# Fitting an antibody to a LuxR-type helix-turn-helix domain

How can an antibody grip a surface where oily leucines lie among charged arginines and exposed backbone groups? The leucines favor nonpolar cover, while any polar group buried alongside them needs a partner to replace the water it loses. That is the problem posed by this site on an HTH luxR-type domain-containing protein from Actinomycetes.

Target sequence: MAAADTPRRDPQVSGLTQRERGVIRLVALGRSNAEIAGELLLGRATVKTHVSRVLTKLKLRDRTQLAAFAHRNGLV

Starting antibody Fv: VH: QVQLVQSGAEVKKPGASVKVSCKASGYTNIALVVHWVRQAPGQGLEYMGWIIRLFGDTNYAQKFQGRVTMTRDTSISTVYMEVRRLRSDDTAVYYCATFSPDNFVWGQGTLVTVSS VL: DIVMTQSPSSLSASVGDRVTITCRASQNVGESVHWYQHEPGKAPKLLIYATDELNGGVTSRFSGSGSGTDFTLTISTLQPEDFATYYCLQSHSDSQTFGGGTKVDIK

Predicted structure:
């Protein structure tokens, strides 16, 4: 859980786990699911699941919106 | 391409803390996540956690939650791993590792000896 | 924590043998299992990640398989440089764990 009352960020960011935030940052940096899997020592299916969960939590449709969300919220 | 160089061996007393550094050099702009693993004498490998070097996000294995802190200094491409309240069973070689394109690169290891 | 039970804990084999090492997870870990080779005095080396993905620069003599709770590392034709200890790692949970290791010795 990120500390509450951090700098200007969408409140939904505080509801993300640390692994989910890491995945978002790597997505925003343009990493593929295969690259994220390698970097975080996850299976590709696990990465897909994490990306899907993050999209659902943030009510975003796709990776393009997720990358834009990350940039808007200073996550990268 | 990417190289990881760790700080030197340390001898500590029970109850103290140790902070091991891991400096990335070479083509470092792609070595994003740094993992920490240790091996006690005569034991297998034990996963400790990871830090995203550029952002400071961390994830700790449950055994180490509350005793381990990972930090970084992006200006010198270095991450740190600190173990507090050391016990004799924390004696181990501590390794950092990072994913570099198509490979994992490991530091040379840092022996930490905890003895009275 | 998820327990990773490796078997066998050790084995003796000759150059040219096919070697199979297994790892069983105490709960479903999907495909998030990785295999490491470790020689005393050296840093561990990643061989296989995500169950069956060969890491860059690793010889194709190594292969991985499995899913869920049962995972296998195979060395198709054992070479002199393959005598080492092998570890599986699960990364499904936030608290990643290694197996106990399998030492492969020369017969």
């Amino acid at each position: 859980m990120a500390a509450a009352d951090t700098p200007r960020r969408d409140p939904q960011v505080s509801g993300l786990t640390q692994r989910e935030r890491g995945v978002i940052r790597l997505v925003a940096l343009g990493r593929s699911n295969a690259e994220i899997a390698g970097e975080l020592l996850l299976g590709r299916a696990t990465v897909k699941t994490h990306v899907s969960r993050v999209l659902t939590k943030l009510k975003l449709r796709d990776r393009t919106q997720l990358a834009a969300f990350a940039h808007r919220n200073g996550l990268v | 391409q990417v190289q990881l160089v760790q700080s030197g061996a340390e001898v500590k007393k029970p109850g103290a803390s140790v902070k091991v550094s891991c400096k990335a050099s070479g083509y470092t702009n792609i070595a994003l996540v740094v993992h920490w693993v240790r091996q006690a004498p005569g034991q297998g490998l034990e996963y400790m956690g990871w830090i995203i070097r550029l952002f400071g996000d961390t994830n700790y294995a449950q055994k180490f939650q509350g005793r381990v802190t990972m930090t970084r200094d992006t200006s010198i491409s270095t991450v740190y791993m600190e173990v507090r309240r050391l016990r004799s069973d924390d004696t181990a070689v501590y390794y950092c590792a990072t994913f570099s394109p198509d490979n994992f690169v490991w530091g040379q290891g840092t022996l930490v000896t905890v003895s009275s | 924590d998820i327990v990773m039970t490796q078997s066998p804990s050790s084995l003796s084999a000759s150059v040219g043998d096919r070697v199979t090492i297994t790892c069983r997870a105490s709960q479903n870990v999907g495909e998030s299992v990785h295999w490491y080779q470790h020689e005393p005095g050296k840093a561990p080396k990643l061989l296989i990640y995500a169950t069956d993905e060969l890491n860059g620069g690793v010889t194709s003599r190594f292969s991985g398989s499995g899913s869920g709770t049962d995972f296998t590392l195979t060395i198709s034709t054992l070479q002199p440089e393959d005598f080492a200890t092998y570890y599986c790692l699960q990364s499904h949970s936030d608290s990643q764990t290694f197996g106990g290791g399998t030492k492969v010795d020369i017969k």

All structures here are computer models, and the binding outcomes are predictions drawn from them, not measurements. Heavy- and light-chain residues carry the prefixes H: and L:, target residues carry none, and numbering runs sequentially along each chain. Each variant is built on, and compared with, the best design so far.

## The CDR3 loops and their surroundings

Does methionine in place of H:Phe99, with threonine in place of L:Asp94, improve predicted binding? No, it is roughly neutral, and the starting design stays. Methionine in CDR-H3 covers Gly38 and Glu39 as the ring does, so an aromatic group seems unnecessary. Threonine gives up a CDR-L3 salt bridge to Arg19 at no evident net cost.

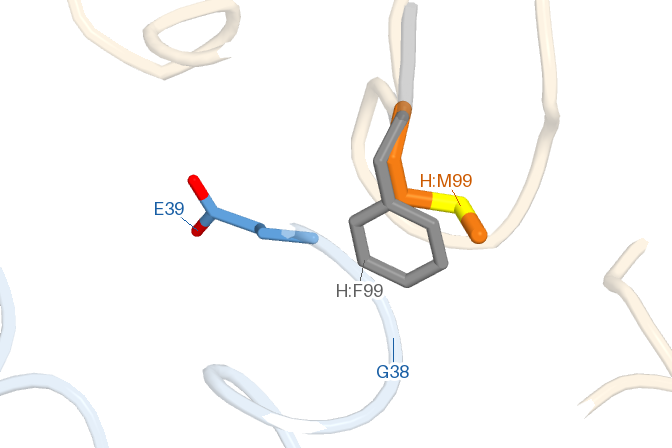
Methionine in place of H:Phe99 beside Gly38 and Glu39, with the old side chain gray, the new one orange and the target blue. These views use one predicted model apiece and draw its polar contacts as dashes; the text counts only contacts that most of the models share.

Is the same methionine in place of H:Phe99, now with asparagine in place of L:Gln96, expected to bind less well? No, about as well, and it is set aside. Methionine here rests only against Gly38. L:Gln96 merely grazes Arg19, Leu40 and Leu41, so shortening it probably sacrifices little.

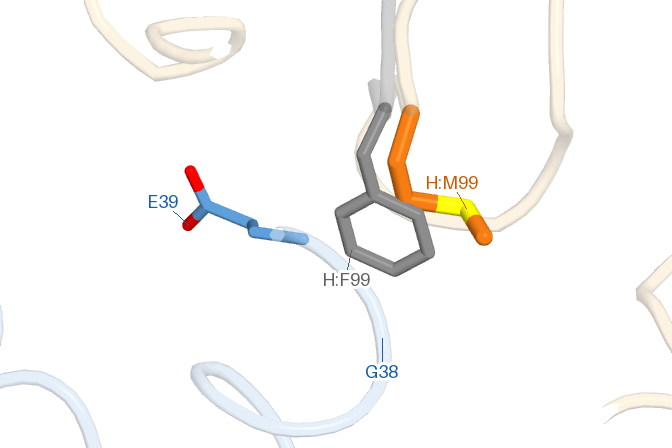
Methionine in place of H:Phe99 near Gly38 and Glu39.

Is aspartate in place of L:Ser93, with glutamine in place of L:Asp94, worth pursuing? Not for binding, which is predicted to be about unchanged. Both the backbone hydrogen bond from position 93 and the salt bridge from 94 to Arg19 disappear. Other CDR-L3 backbone groups still hold that arginine, which may explain the tolerance.

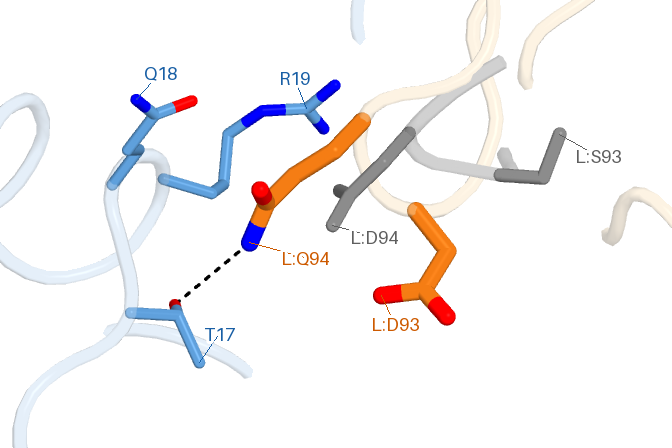
Aspartate in place of L:Ser93 and glutamine in place of L:Asp94 near Thr17, Gln18 and Arg19.

With serine in place of L:Tyr49 and lysine in place of L:Asp94, does modeled binding match, exceed or fall short of the starting design's? It matches it, so nothing is carried forward. The framework tyrosine's contact with Gly38 goes, and lysine only brushes Arg19. Even charge reversal is tolerated, suggesting that this salt bridge contributes little.

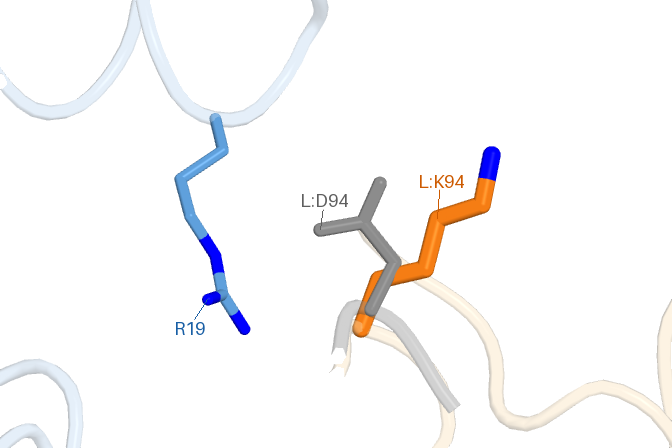
Lysine in place of L:Asp94 near Arg19.

Does glycine in place of L:Ser91 undermine what the design already does well? No, it builds on it: predicted binding improves, and glycine is kept. Serine's packing and hydrogen bond with Leu41 vanish, while the backbone bond to Arg19 survives. In CDR-L1, L:Glu31 gains a hydrogen bond to the Ala45 backbone and L:Ser32 meets Leu42. Removing the side chain may let the light chain settle more snugly.

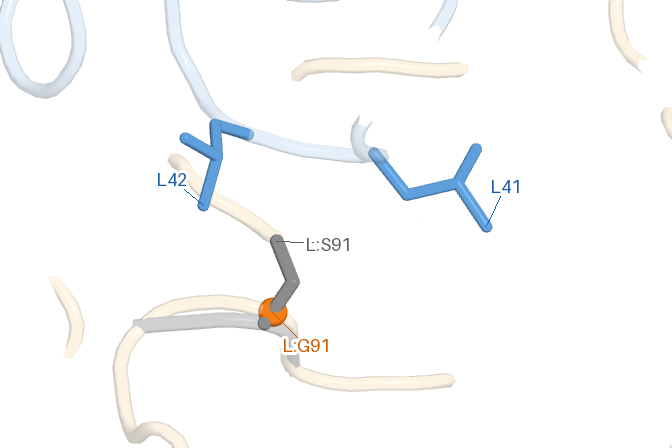
Glycine in place of L:Ser91 near Leu41 and Leu42.

Are threonine in place of L:Ser93 and tyrosine in place of L:Gln96 positive, negative or null for affinity? Positive, the prediction says, and both stay. Threonine preserves the backbone bond to Arg19. Where glutamine hardly reaches, tyrosine lies against Arg19 and Leu41 and hydrogen-bonds to Arg19 and the Leu40 backbone. A ring with a polar tip suits this mixed surface, making tyrosine the likelier contributor, though it is not tested alone.

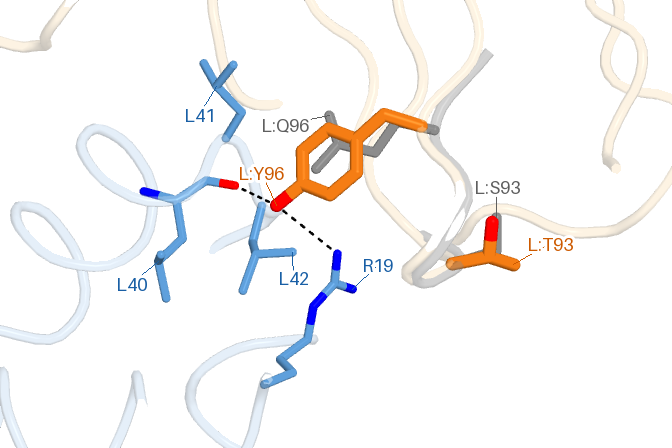
Tyrosine in place of L:Gln96 and threonine in place of L:Ser93 near Arg19, Leu40, Leu41 and Leu42.

## CDR-H2 and the light-chain loops

Does tryptophan in place of H:Ile52, with isoleucine in place of L:Ser32, improve predicted binding? No, it stays about level, and neither is adopted. Tryptophan extends the CDR-H2 contact from Gly22 to Arg25, Leu26 and Leu40. However, isoleucine cannot make serine's hydrogen bonds to Thr46 and the Gly43 backbone, and H:His35 loses its bond to the Glu39 backbone. Gains and losses plausibly cancel.

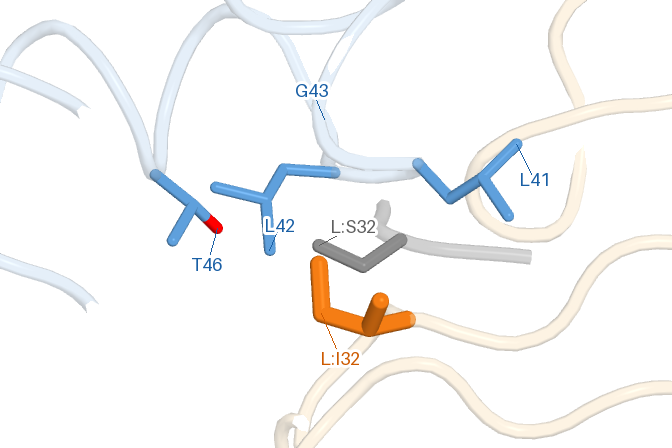
Isoleucine in place of L:Ser32 near Leu41, Leu42, Gly43 and Thr46.

Is the variant with threonine in place of H:Ile52 and arginine in place of L:Asp94 expected to bind less well than the best design so far? Yes, less well, and it is dropped. The smaller threonine loses touch with Gly22, arginine forfeits the salt bridge to Arg19, and L:Tyr96 loses its hydrogen bond to Arg19. Given the earlier tolerance at position 94, lost packing is a reasonable suspect, but the bulky cation may also disturb its neighbors.

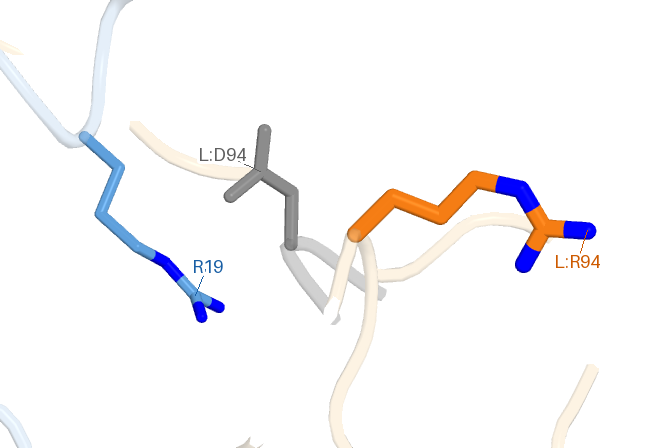
Arginine in place of L:Asp94 near Arg19.

Is asparagine in place of L:His92 worth pursuing? Not for predicted binding, which holds steady, so histidine stays. Either residue bonds to Arg19 through its backbone, probably leaving the side chain little to do. L:Gly91 loses its own bond to Arg19 without apparent penalty.

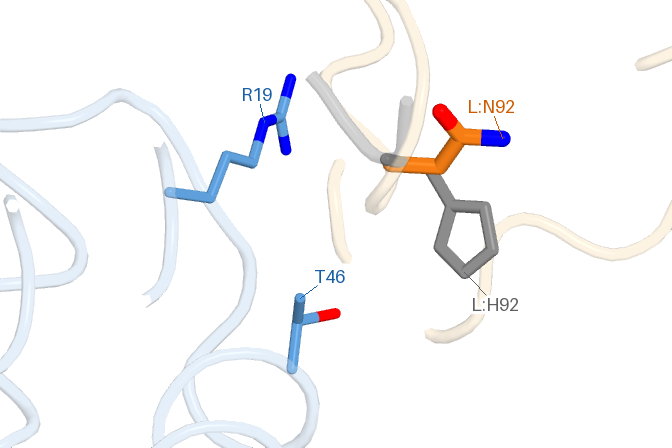
Asparagine in place of L:His92 near Arg19 and Thr46.

With glutamine in place of H:Phe55 and phenylalanine in place of L:His92, is computed binding retained, raised or lowered? Lowered, and the pair is rejected. Position 92 keeps its backbone bond to Arg19. H:Phe55 lies across Arg25, Leu29 and Val76, whereas glutamine misses Leu29. A polar amide is probably poor cover for this largely nonpolar patch.

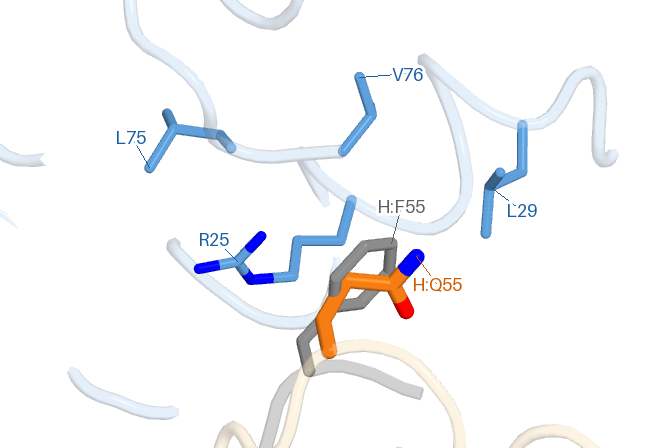
Glutamine in place of H:Phe55 near Arg25, Leu29, Leu75 and Val76.

Do tyrosine in place of H:Phe55, glycine in place of H:Asn59, tyrosine in place of L:Thr93 and phenylalanine in place of L:Tyr96 undermine the design? Yes, predicted binding falls, and none is kept. Position 55 again misses Leu29, position 93 lets go of Arg19, and position 59 remains marginal to Gln18. Lacking the hydroxyl, L:Phe96 loses tyrosine's hydrogen bonds and its close packing too. The blame cannot be divided among these changes.

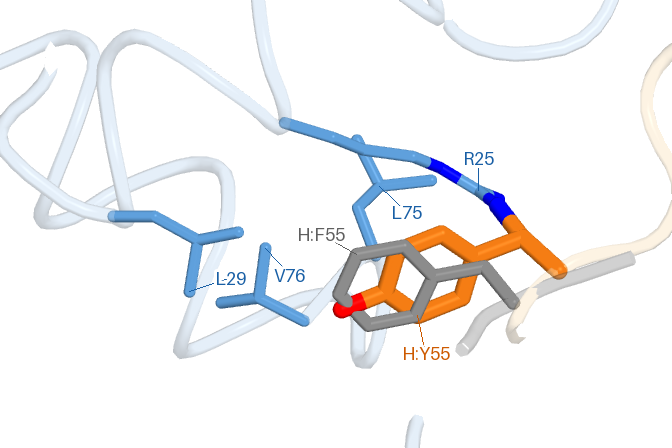
Tyrosine in place of H:Phe55 near Arg25, Leu29, Leu75 and Val76.

## The CDR1 loops and their neighbors

How do aspartate in place of L:Glu31 and leucine in place of L:Glu53 rate for predicted affinity? Positive, and both are carried forward. Aspartate keeps the hydrogen bonds to the Arg44 and Ala45 backbone and adds bonds to Thr46. Backbone NH groups at the start of a helix are classic partners for a short carboxylate. In CDR-L2, leucine trades a salt bridge with Arg44 for packing against it. Either substitution could account for the gain.

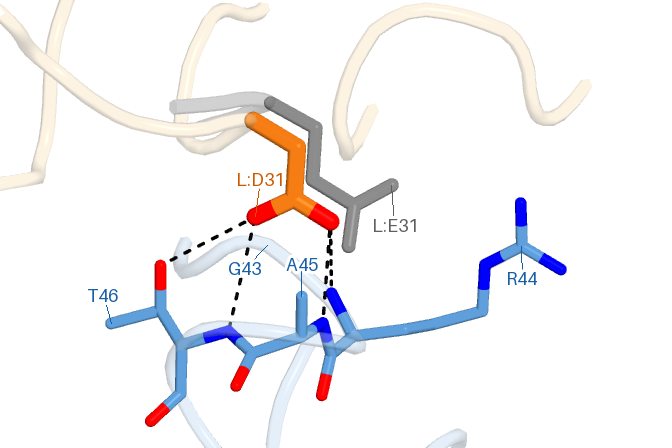
Aspartate in place of L:Glu31 near Gly43, Arg44, Ala45 and Thr46.

Does isoleucine in place of H:Val33 improve modeled binding? No, it is essentially neutral, and valine remains. Both CDR-H1 side chains rest on Glu39 and Leu40, so the extra carbon seems to fit without adding much.

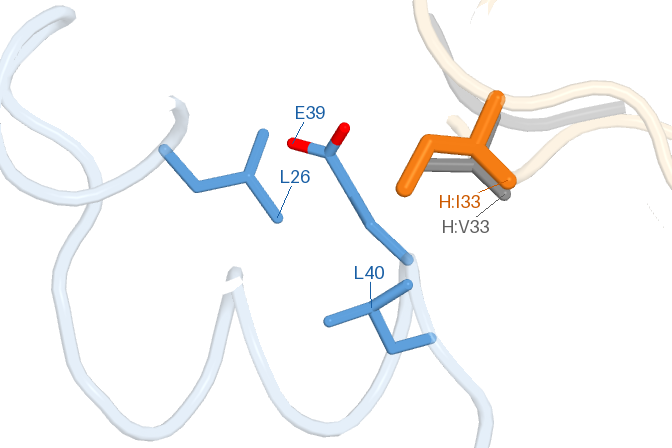
Isoleucine in place of H:Val33 near Leu26, Glu39 and Leu40.

Is a variant with isoleucine in place of H:Leu32, aspartate in place of H:Thr58, serine in place of L:Gly30 and phenylalanine in place of L:His92 expected to bind less well? No, it is predicted to bind better and becomes the best design so far. The clearest addition is H:Asp58, which hydrogen-bonds to Gln18 through backbone and side chain, where threonine only skims it. H:Ile32 makes no steady contact, L:Ser30 grazes Ala45 and Thr46, and L:Phe92 retains the backbone bond to Arg19. No single substitution can claim the credit.

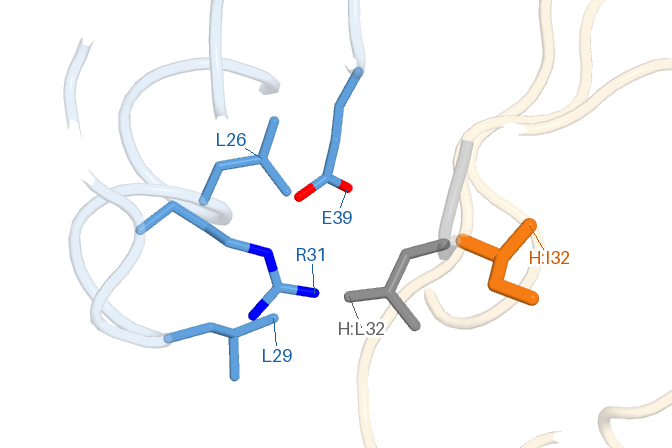
Isoleucine in place of H:Leu32 near Leu26, Leu29, Arg31 and Glu39.

## CDR-H2 and the center of the site

Is asparagine in place of H:Asp57, with tyrosine in place of L:His34, worth pursuing? No, predicted binding is far worse, and the variant is discarded. Asparagine exchanges a salt bridge with Arg25 for a hydrogen bond to the Gln18 backbone, while H:Asp58 releases Gln18. Tyrosine in CDR-L1 still touches Leu41 and Leu42, but bonds to the backbone of Ala37 and Leu42 instead of Leu41. The larger ring may crowd this central spot, although the contacts alone do not explain so large a drop.

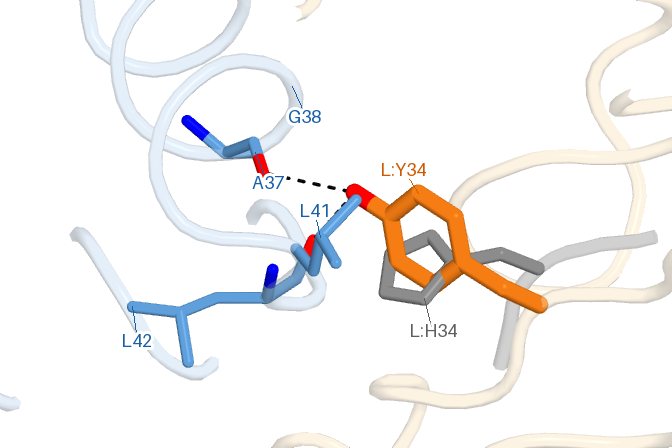
Tyrosine in place of L:His34 near Ala37, Gly38, Leu41 and Leu42.

With tyrosine in place of H:Phe55 and threonine in place of H:Asp58, does expected binding equal, exceed or fall short of the best design so far? It falls short, and both are dropped. Threonine surrenders the hydrogen bonds to Gln18, and tyrosine again misses Leu29, perhaps because its hydroxyl shifts the ring. H:Ile32 reaches Leu29 instead, apparently without making up the loss.

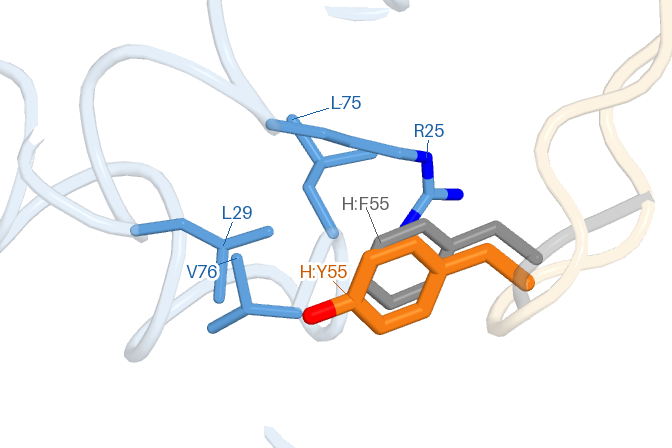
Tyrosine in place of H:Phe55 near Arg25, Leu29, Leu75 and Val76.

Do tyrosine in place of H:Phe55 and threonine in place of H:Asp58 undermine the design when joined by glycine in place of H:Ala31 and threonine in place of H:Val33? Yes, the prediction is worse, so nothing is adopted. H:Thr33 hydrogen-bonds to Glu39 instead of packing against Glu39 and Leu40, and glycine scarcely reaches the target. The new polar contacts do not seem to offset the same losses at Leu29 and Gln18.

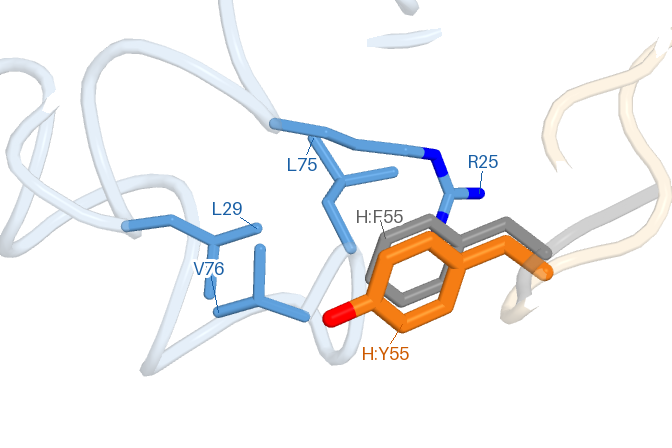
Tyrosine in place of H:Phe55 beside Arg25, Leu29, Leu75 and Val76.

Are methionine in place of H:Ile52 and asparagine in place of H:Asp57 positive, negative or null for affinity? Positive in the prediction, and both are kept. Flexible methionine spreads from Gly22 onto Arg25 and Leu26. Asparagine replaces the salt bridge with hydrogen bonds to Arg25 and the Gln18 backbone, while H:Trp50 gains contact with Gln18 and H:Asp58 loses its side-chain bond there. Since asparagine is acceptable here, L:Tyr34 becomes the likelier cause of the earlier steep drop.

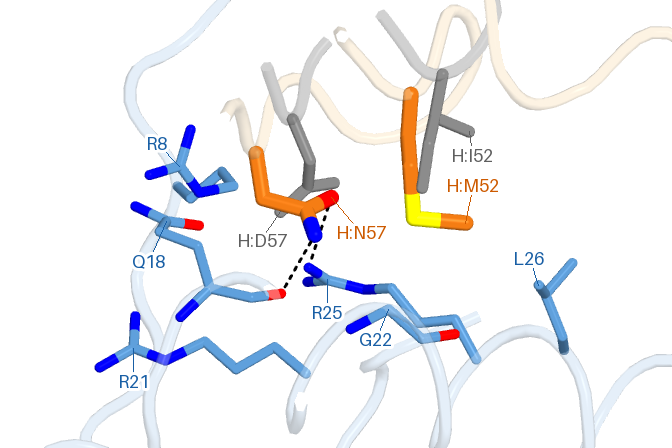
Methionine in place of H:Ile52 and asparagine in place of H:Asp57 near Gln18, Arg21, Gly22, Arg25 and Leu26.

## The interface as a whole

This last variant is the best overall, with a confidently modeled interface and far better predicted binding than the starting antibody.

Final sequence: VH: QVQLVQSGAEVKKPGASVKVSCKASGYTNIAIVVHWVRQAPGQGLEYMGWIMRLFGNDNYAQKFQGRVTMTRDTSISTVYMEVRRLRSDDTAVYYCATFSPDNFVWGQGTLVTVSS VL: DIVMTQSPSSLSASVGDRVTITCRASQNVSDSVHWYQHEPGKAPKLLIYATDLLNGGVTSRFSGSGSGTDFTLTISTLQPEDFATYYCLQGFTDSYTFGGGTKVDIK

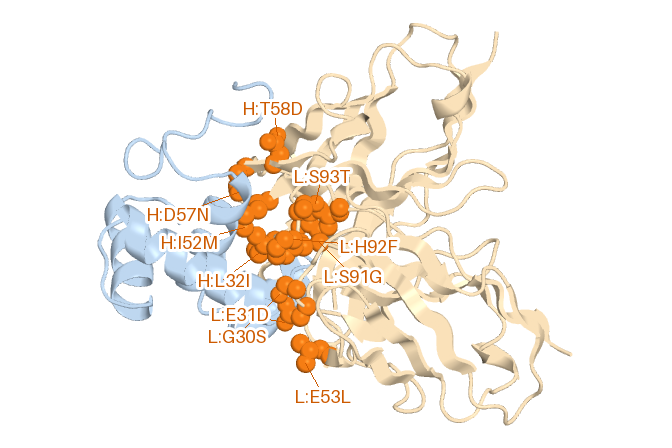
The final complex, with the target pale blue, the antibody pale orange and the side chains that differ from the start shown as orange spheres.

What does this target want? Along the helix from Gly22 to Leu29, the predictions favor nonpolar cover: flexible methionine at H:52, and phenylalanine at H:55 reaching Leu29 and Val76. At the helix's Gln18 end they favor hydrogen-bonding groups, such as asparagine at H:57.

Around Leu40 and Leu41, they favor keeping H:His35, H:Trp50, H:Phe104 and L:His34, with glycine at L:91 and tyrosine at L:96. That tyrosine and the CDR-L3 backbone also hold Arg19. From Gly43 to Thr46, short polar side chains, L:Asp31 and L:Ser32, suit the exposed backbone. Individual salt bridges appear negotiable.

The predictions argue against glutamine or tyrosine at H:55, threonine at H:52, tyrosine at L:34 and removing the hydroxyl at L:96. Each of these warnings comes from combined substitutions, and the most consistent is to keep phenylalanine at H:55.